A loop leucine, cradled by the first two heavy-chain CDRs, marks the site where an antibody Fv is modelled against a DUF5675 domain-containing protein. All structures and binding effects described here are inferred by computation, not observed.

Target sequence: MSKIILKTIKQPDCTLGVMTIEGSDFRCFTLELPDKGNASNVSCIPAGTYEYFKRVSNVNGNVIELRNVVGRKYVQVHTGNFTSDILGCILVGKTIADINSDGIPDVTSSGNTMKALLPILDDEGTITIERI

Starting Fv: VH: QVQLQESGPGLVKPSQTLSLTCSFSGFSDEDGPYFIGWIRQPSGKGLEWLAHINVLDSKSYNPSLKSRLTISKDTSKNQVSLKITSVTAADTAVYFCAHTPGGQSGYPYWGQGTLVTVSS VL: DIQMTQSTSSLSASVGDRVTITCRASQSVYDNLNWYQQKPGKAVKLLIYYVDLLQSGVPSRFSGSGSGTDYTLTISSLQQEDFATYFCQQDVSPPYTFGQGTKLEIK

In silico complex, binder last:
């Protein structure tokens, strides 16, 4: 079973991270909403270990989805560049930059990052999220 | 299946306010974040991005038109509206609404467009 | 504003030809580059997003490439239904601008 490790740091208007997979050389950057106490649609989710599974989302295409996130539904790792693209999901990318000049960090090349990530993962596994 | 349909007045006199409505179906806030955008195309010309709005009411406008544009949504009616004040002949165009699912680049879903003519 | 320039406004080609359409951004668009097709009197259709990812239902003869400021759309073997106008678009920074369009006409 694949084991994803997500290590993050708090920022004023977002949460930045690095994702790695146990037993693989793969790594990418991540972007989430800021920590607002797990409030729906405006916060990243709590730290912890979650089970994940692969699915095809009608809206987001091929994703992984986290099970049993308290108070939340459809928490996914998926494509996107900006915090305005998400309601609590985790975005992946190749680099971190302020690509739209709004003062909030973004991720780049998210579509190609997801395309590289998904084949490495088993259909089910775990993601451990550490908030520093 | 995602569907979008524009409605508008067809004909508007100069200096009046143009009001457009995009009615949509086939997605909801439970499917994740999304954007609804407005793009226009004058006859025989290119595409001009006007504005968009997301599920959290975050809005962006084309800066060249920002003082004249207002975008809003009514989630209970599955509608997004665009108003353009003080119209001139330069605002004559086909107006499209379009949808991007959150996390995707581009606009994969478009309405058929509605022609608006500004004429005295 | 990021300006998107398609230097060729019109291009003539025959069925079976390999066609390349170019797009240049006034600054880096960080792989946030999309391609659209529009036929006369029809709605706009997304072909390619994130530079080179094919939208669902789009034939594999369409492909995209490029980075930074310079991008291309390629049709490997032109079909009758491909005669249309093609637009590039950036979605890094509002306004999310389109190129002027390249009209692909039958030779």
């Amino acid at each position: 079973m694949s084991k994803i490790i997500l290590k993050t740091i708090k920022q004023p208007d977002c949460t930045l991270g690095v994702m790695t997979i146990e037993g693989s050389d793969f790594r990418c950057f991540t972007l989430e909403l800021p920590d607002k106490g797990n409030a729906s649609n405006v916060s990243c989710i709590p730290a912890g270990t979650y089970e994940y599974f692969k699915r095809v989302s009608n809206v987001n295409g091929n994703v992984i989805e986290l099970r049993n996130v308290v108070g939340r539904k459809y928490v996914q790792v998926h494509t996107g560049n900006f915090t305005s693209d998400i309601l609590g999901c985790i975005l992946v990318g190749k680099t971190i930059a302020d690509i739209n000049s709004d003062g909030i960090p973004d991720v780049t090349s998210s579509g190609n990052t997801m395309k590289a990530l998904l084949p490495i993962l088993d259909d089910e596994g775990t993601i451990t999220i550490e908030r520093i | 299946q995602v569907q979008l349909q524009e409605s508008g007045p067809g004909l508007v006199k100069p200096s009046q306010t143009l009001s457009l409505t995009c009615s949509f179906s086939g997605f909801s806030d439970e499917d994740g974040p999304y954007f609804i955008g407005w793009i226009r195309q004058p006859s025989g010309k290119g595409l001009e991005w006007l504005a968009h709005i997301n599920v959290l009411d975050s809005k962006s406008y084309n800066p060249s038109l920002k003082s004249r544009l207002t975008i809003s949504k009514d989630t209970s009616k599955n509608q997004v509206s665009l108003k353009i004040t003080s119209v001139t002949a330069a605002d004559t165009a086909v107006y499209f609404c379009a949808h991007t699912p959150g996390g995707q680049s581009g606009y994969p879903y478009w309405g058929q467009g509605t022609l608006v003519t500004v004429s005295s | 504003d990021i300006q998107m320039t398609q230097s060729t406004s019109s291009l003539s080609a025959s069925v079976g030809d390999r066609v390349t359409i170019t797009c240049r951004a006034s600054q880096s668009v960080y792989d946030n580059l999309n391609w659209y097709q529009q036929k006369p009197g029809k709605a706009v259709k997304l072909l390619i997003y994130y530079v080179d990812l094919l939208q669902s239902g789009v034939p594999s003869r369409f492909s995209g490439s490029g980075s930074g400021t310079d991008y291309t759309l390629t049709i490997s073997s032109l079909q009758q239904e491909d005669f249309a106008t093609y637009f590039c678009q950036q979605d890094v920074s509002p306004p999310y601008t389109f190129g002027q369009g390249t009209k692909l006409e039958i030779k």

Numbering is sequential along each chain. Binder residues carry H: (heavy) or L: (light), and target residues have no prefix. The starting Fv is the first baseline, the best design so far against which each trial is compared.

Trial 1, L:Y30R/L:Y50F, is predicted to destabilize the complex greatly. In the baseline, L:Y30 in CDR-L1 rests against I99, while L:Y50 in CDR-L2 hydrogen-bonds to N81 and lies against G111. The variant has no reliable pose, and losing either the aromatic packing or the hydroxyl could be responsible.

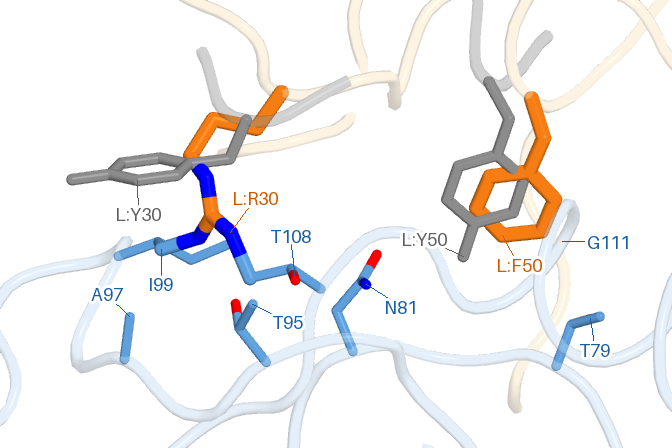
L:Y30R/L:Y50F, with old side chains in gray, new ones in orange and target residues, including N81, I99 and G111, in blue. Dashes in these pictures mark polar contacts in a single prediction; the text goes by what most predictions agree on, which may be fewer bonds.

With H:L56F in trial 2, predicted affinity falls sharply. This CDR-H2 leucine fits against N41 and L87. The variant cannot be placed confidently, perhaps because a rigid ring is too bulky there.

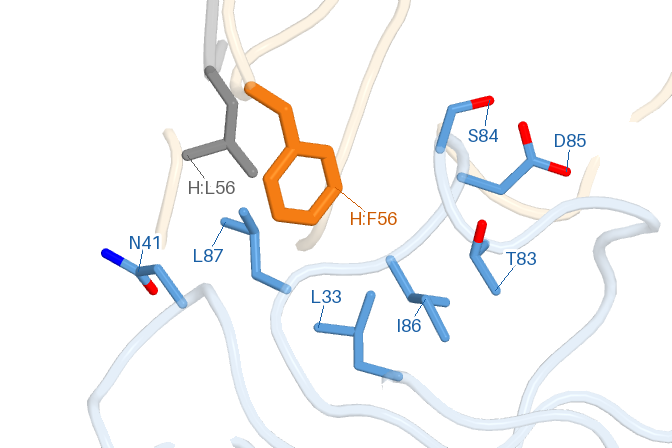
H:L56F near N41, I86 and L87.

Trial 3, H:L56W/H:Q104D, is expected to be a weaker binder. It puts a still larger ring beside N41 and L87, and a charge where H:Q104 in CDR-H3 grazes V59 and T79. The pose is uncertain, and this trial cannot separate the changes.

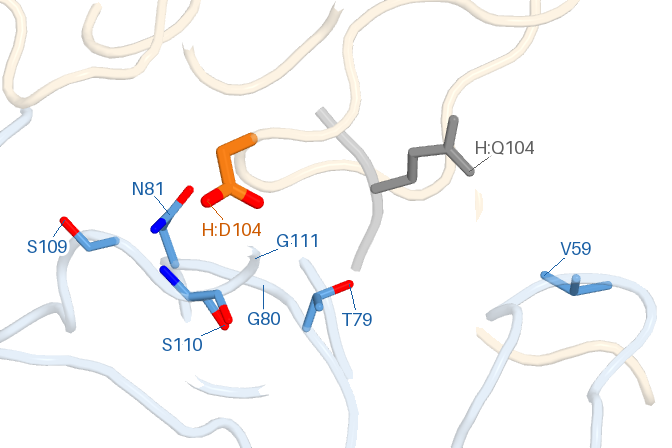
H:Q104D laid onto the baseline pose, near V59 and T79.

In trial 4, H:N54R/L:S93F is far less likely to bind, by the model. H:N54 in CDR-H2 only brushes S84, as L:S93 in CDR-L3 does N100. Either larger replacement may crowd the interface, though no dependable pose shows this.

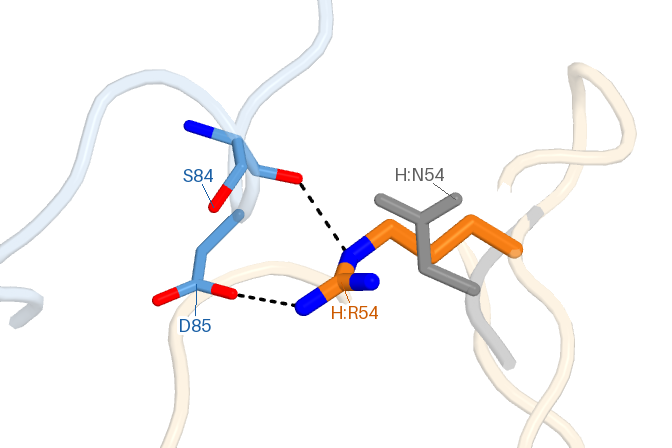
H:N54R beside S84 and D85.

Trial 5 makes L:L53V, and predicted affinity falls. The CDR-L2 leucine lies against G111. The shorter, beta-branched valine may lose that contact and offer nothing in return, but its placement is unresolved.

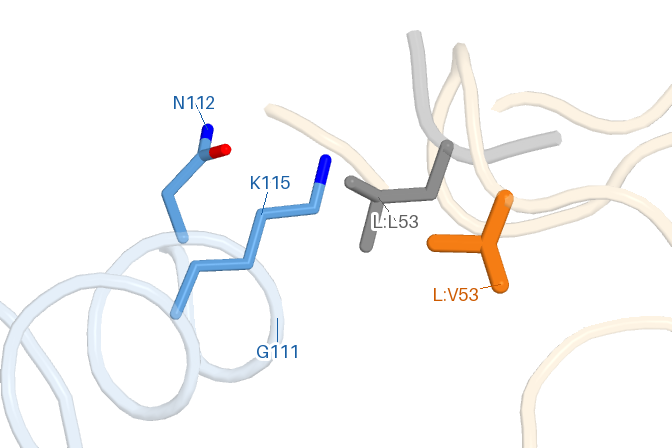
L:L53V near G111, N112 and K115.

H:G102D/L:N32Q, in trial 6, is predicted to destabilize the complex severely. H:G102 in CDR-H3 skims N60, H78 and D85, and L:N32 in CDR-L1 hydrogen-bonds to N81. No trustworthy pose emerges. Aspartate could be repelled by D85, or the longer glutamine could misalign the hydrogen bond.

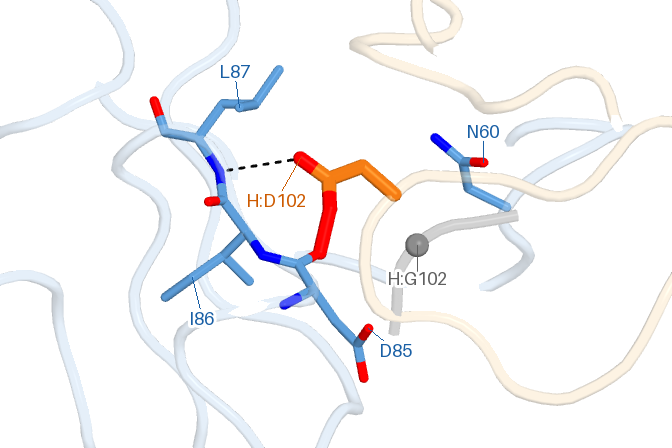
H:G102D near N60, D85 and I86.

Trial 7, H:L56W alone, is expected to be a much weaker binder. Leucine's packing against N41 and L87 again gives way to an uncertain pose, suggesting that aromatic rings fit poorly here. The milder loss in trial 3 hints that H:Q104D partly compensates.

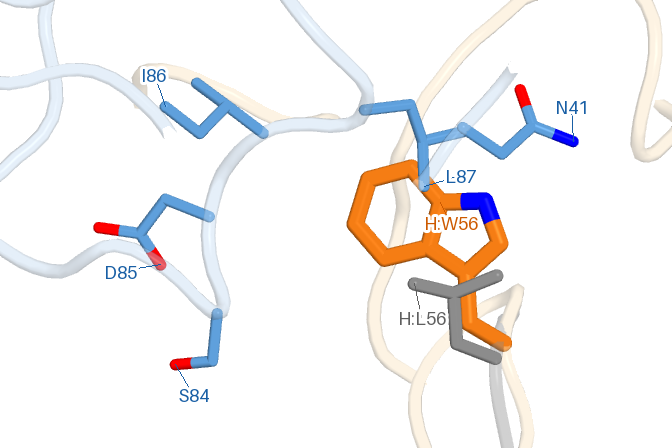
H:L56W laid onto the baseline pose, near N41 and L87.

With H:N54H in trial 8, predicted affinity rises. Asparagine brushes S84, whereas histidine makes no persistent contact in this model. Packing of H:V55 against L87 and of L:V92 against N100 also disappears, so the contacts do not explain the gain. H:N54H joins the baseline.

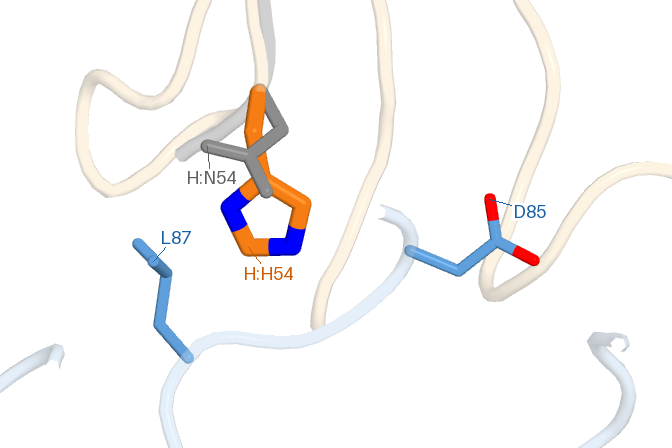
H:N54H near D85 and L87, with the previous binder laid onto the new pose.

Trial 9, H:E30I/L:D91W, is less likely to bind, by the model. H:E30 in CDR-H1 leans on Y74, which isoleucine scarcely reaches. In CDR-L3, tryptophan only grazes F82, as aspartate does, and neighbouring L:V92 loses I99. The added hydrophobic surface apparently finds little to cover.

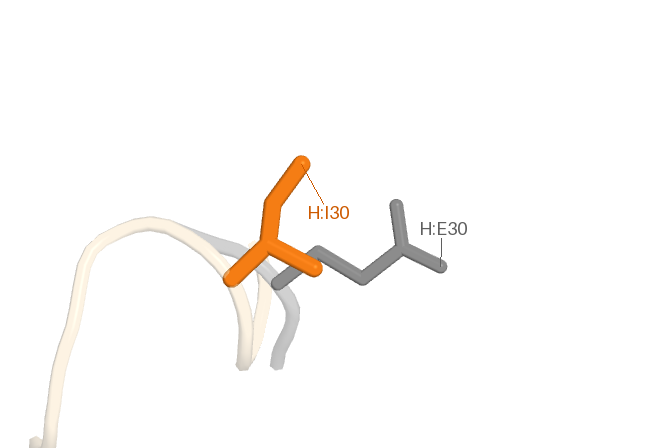
H:E30I with the previous binder laid onto the new pose and no target residue near enough to draw.

Trial 10 makes L:N32R, and predicted affinity is essentially unchanged. Arginine keeps the hydrogen bond to N81, adds packing against N81 and F82, and forms a salt bridge with D85. The cost of desolvating and ordering a long, charged side chain may cancel these gains. The baseline keeps asparagine.

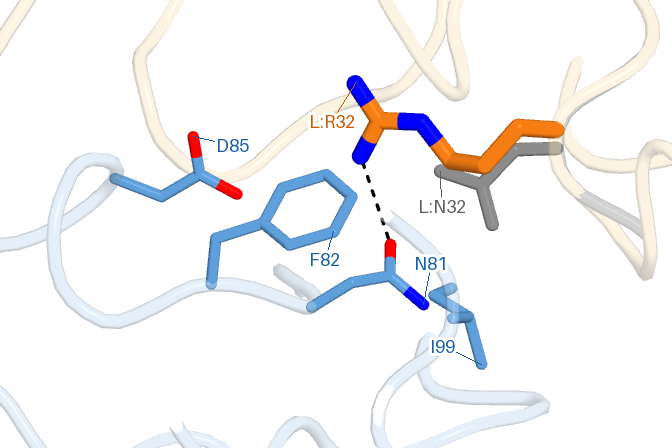
L:N32R beside N81, F82 and D85.

In trial 11, H:H54Y is predicted to destabilize the complex strongly. The histidine has no lasting target contact to lose, yet the variant has no reliable pose. Together with arginine in trial 4, this suggests limited room at this CDR-H2 position.

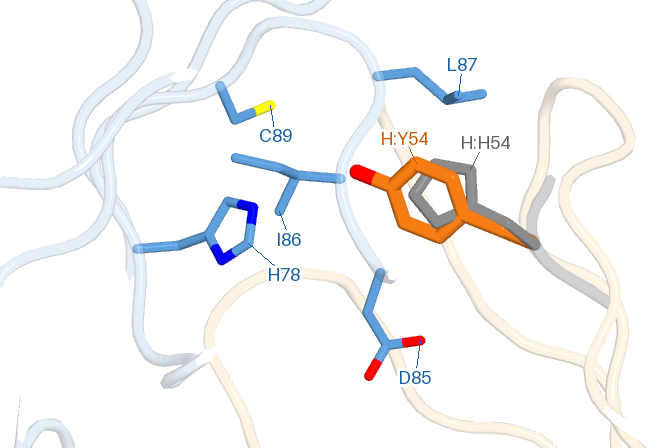
H:H54Y near H78, D85 and L87.

Trial 12, H:H99F/L:Y50F, is expected to be a weaker binder. Neither H:H99 in CDR-H3 nor its replacement steadily touches the target, while L:F50 keeps tyrosine's contact with G111 and adds T79. These contacts leave the loss unexplained, although both changes remove polar groups.

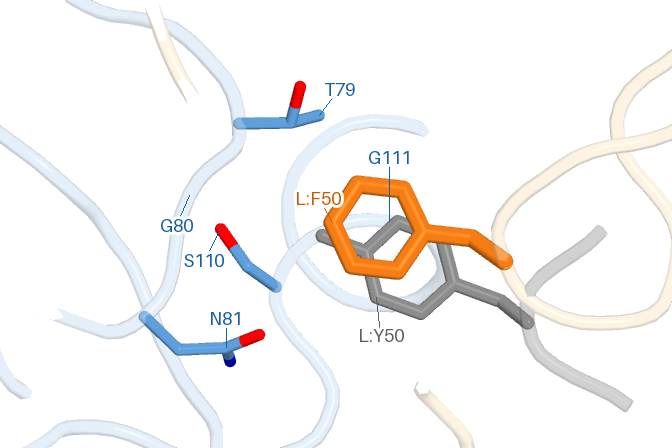
L:Y50F near T79, N81 and G111.

With L:V92I in trial 13, predicted affinity falls steeply. This CDR-L3 valine sits against I99, and the variant cannot be positioned with confidence. The fit may be too snug for even one more carbon.

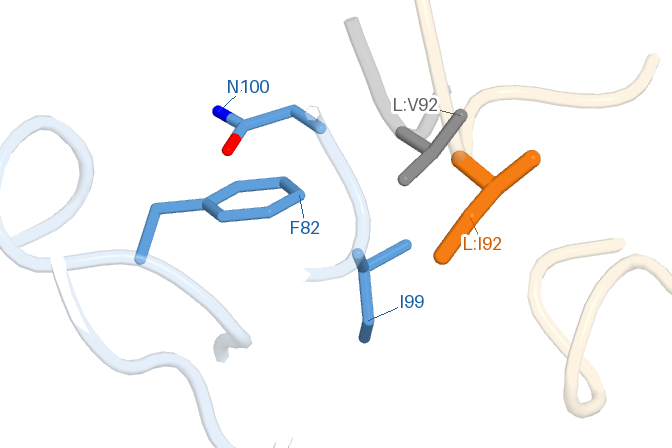
L:V92I near F82, I99 and N100.

H:Y34F/L:Y30G, in trial 14, is much less likely to bind, by the model. H:Y34 in CDR-H1 has no regular target partner, whereas glycine strips away the ring that covers I99. That loss is a plausible cause, but the changes are not separated and the pose is unresolved.

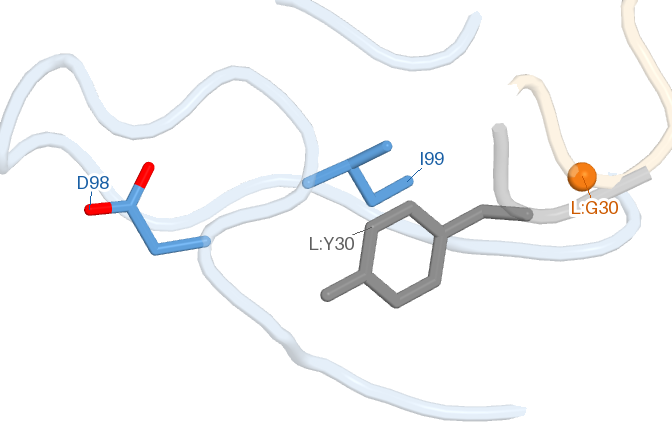
L:Y30G beside D98 and I99.

Trial 15, H:P33A, is predicted to stabilize the complex greatly. This CDR-H1 proline touches L87 in the starting Fv but has no consistent contact in the baseline. Alanine nestles against D85, I86 and L87, while H:E30 gains a salt bridge with R55 and H:V55 regains L87. Removing the proline ring may let the loop settle closer. The change is carried forward.

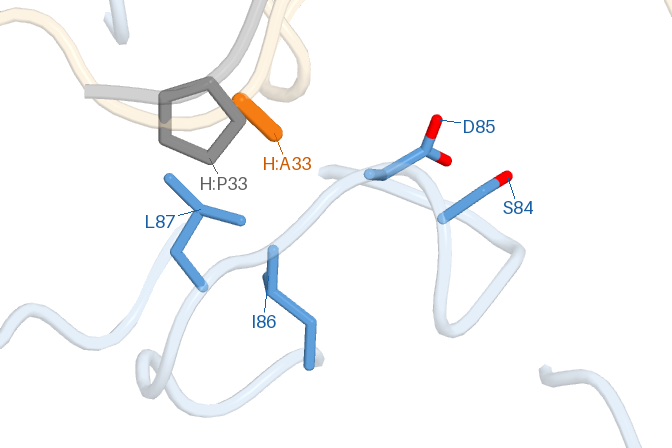
H:P33A near D85, I86 and L87, with the previous binder laid onto the new pose.

Trial 16, L:N32R/L:L53D, is expected to be a stronger binder. Arginine again keeps the N81 hydrogen bond, lies against N81 and F82, and pairs with D85. L:L53, now resting against the helix residue K115, becomes an aspartate that forms a salt bridge with it. Meanwhile, L:D31 loses its hydrogen bond to S109, and L:Y50 its packing against N81 and G111. Charge pairing may outweigh these losses, but neither change is tested alone on this baseline. Both are kept.

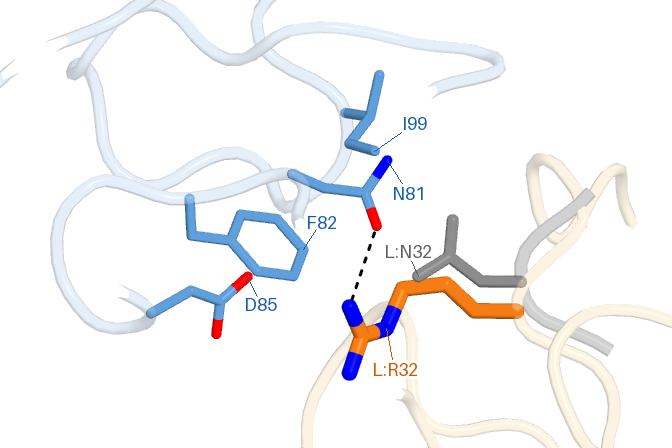
L:N32R with N81, F82, D85 and I99.

The best design overall carries H:P33A/H:N54H/L:N32R/L:L53D. Its interface is confidently modelled, and its predicted affinity is far above that of the starting Fv.

Final Fv: VH: QVQLQESGPGLVKPSQTLSLTCSFSGFSDEDGAYFIGWIRQPSGKGLEWLAHIHVLDSKSYNPSLKSRLTISKDTSKNQVSLKITSVTAADTAVYFCAHTPGGQSGYPYWGQGTLVTVSS VL: DIQMTQSTSSLSASVGDRVTITCRASQSVYDRLNWYQQKPGKAVKLLIYYVDDLQSGVPSRFSGSGSGTDYTLTISSLQQEDFATYFCQQDVSPPYTFGQGTKLEIK

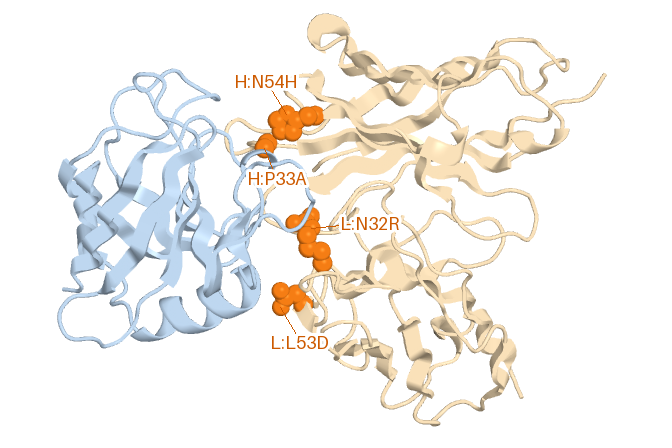
The final complex, with the target in pale blue, the binder in pale orange and side chains that differ from the start as orange spheres.

Against this target, the predictions favor compact heavy-chain side chains around the stretch from S84 to L87. H:A33 lies closely against it, aliphatic H:V55 and H:L56 cover L87, and in the final model H:H54 hydrogen-bonds to the S84 backbone. In CDR-H3, H:P101 meets V59, and the H:G103 backbone bonds to N60 and T79. On the light chain, they favor aromatic L:Y30 and small, branched L:V92 against I99, with L:Y50 hydrogen-bonding to N81. Complementary charges complete the interface: H:E30 with R55, L:R32 with D85, and L:D52 and L:D53 with K115, although a new salt bridge alone need not raise predicted affinity. The predictions disfavor aromatic rings in place of H:L56, proline at H:33, tyrosine at H:54, valine at L:53 and even slightly more bulk at L:92.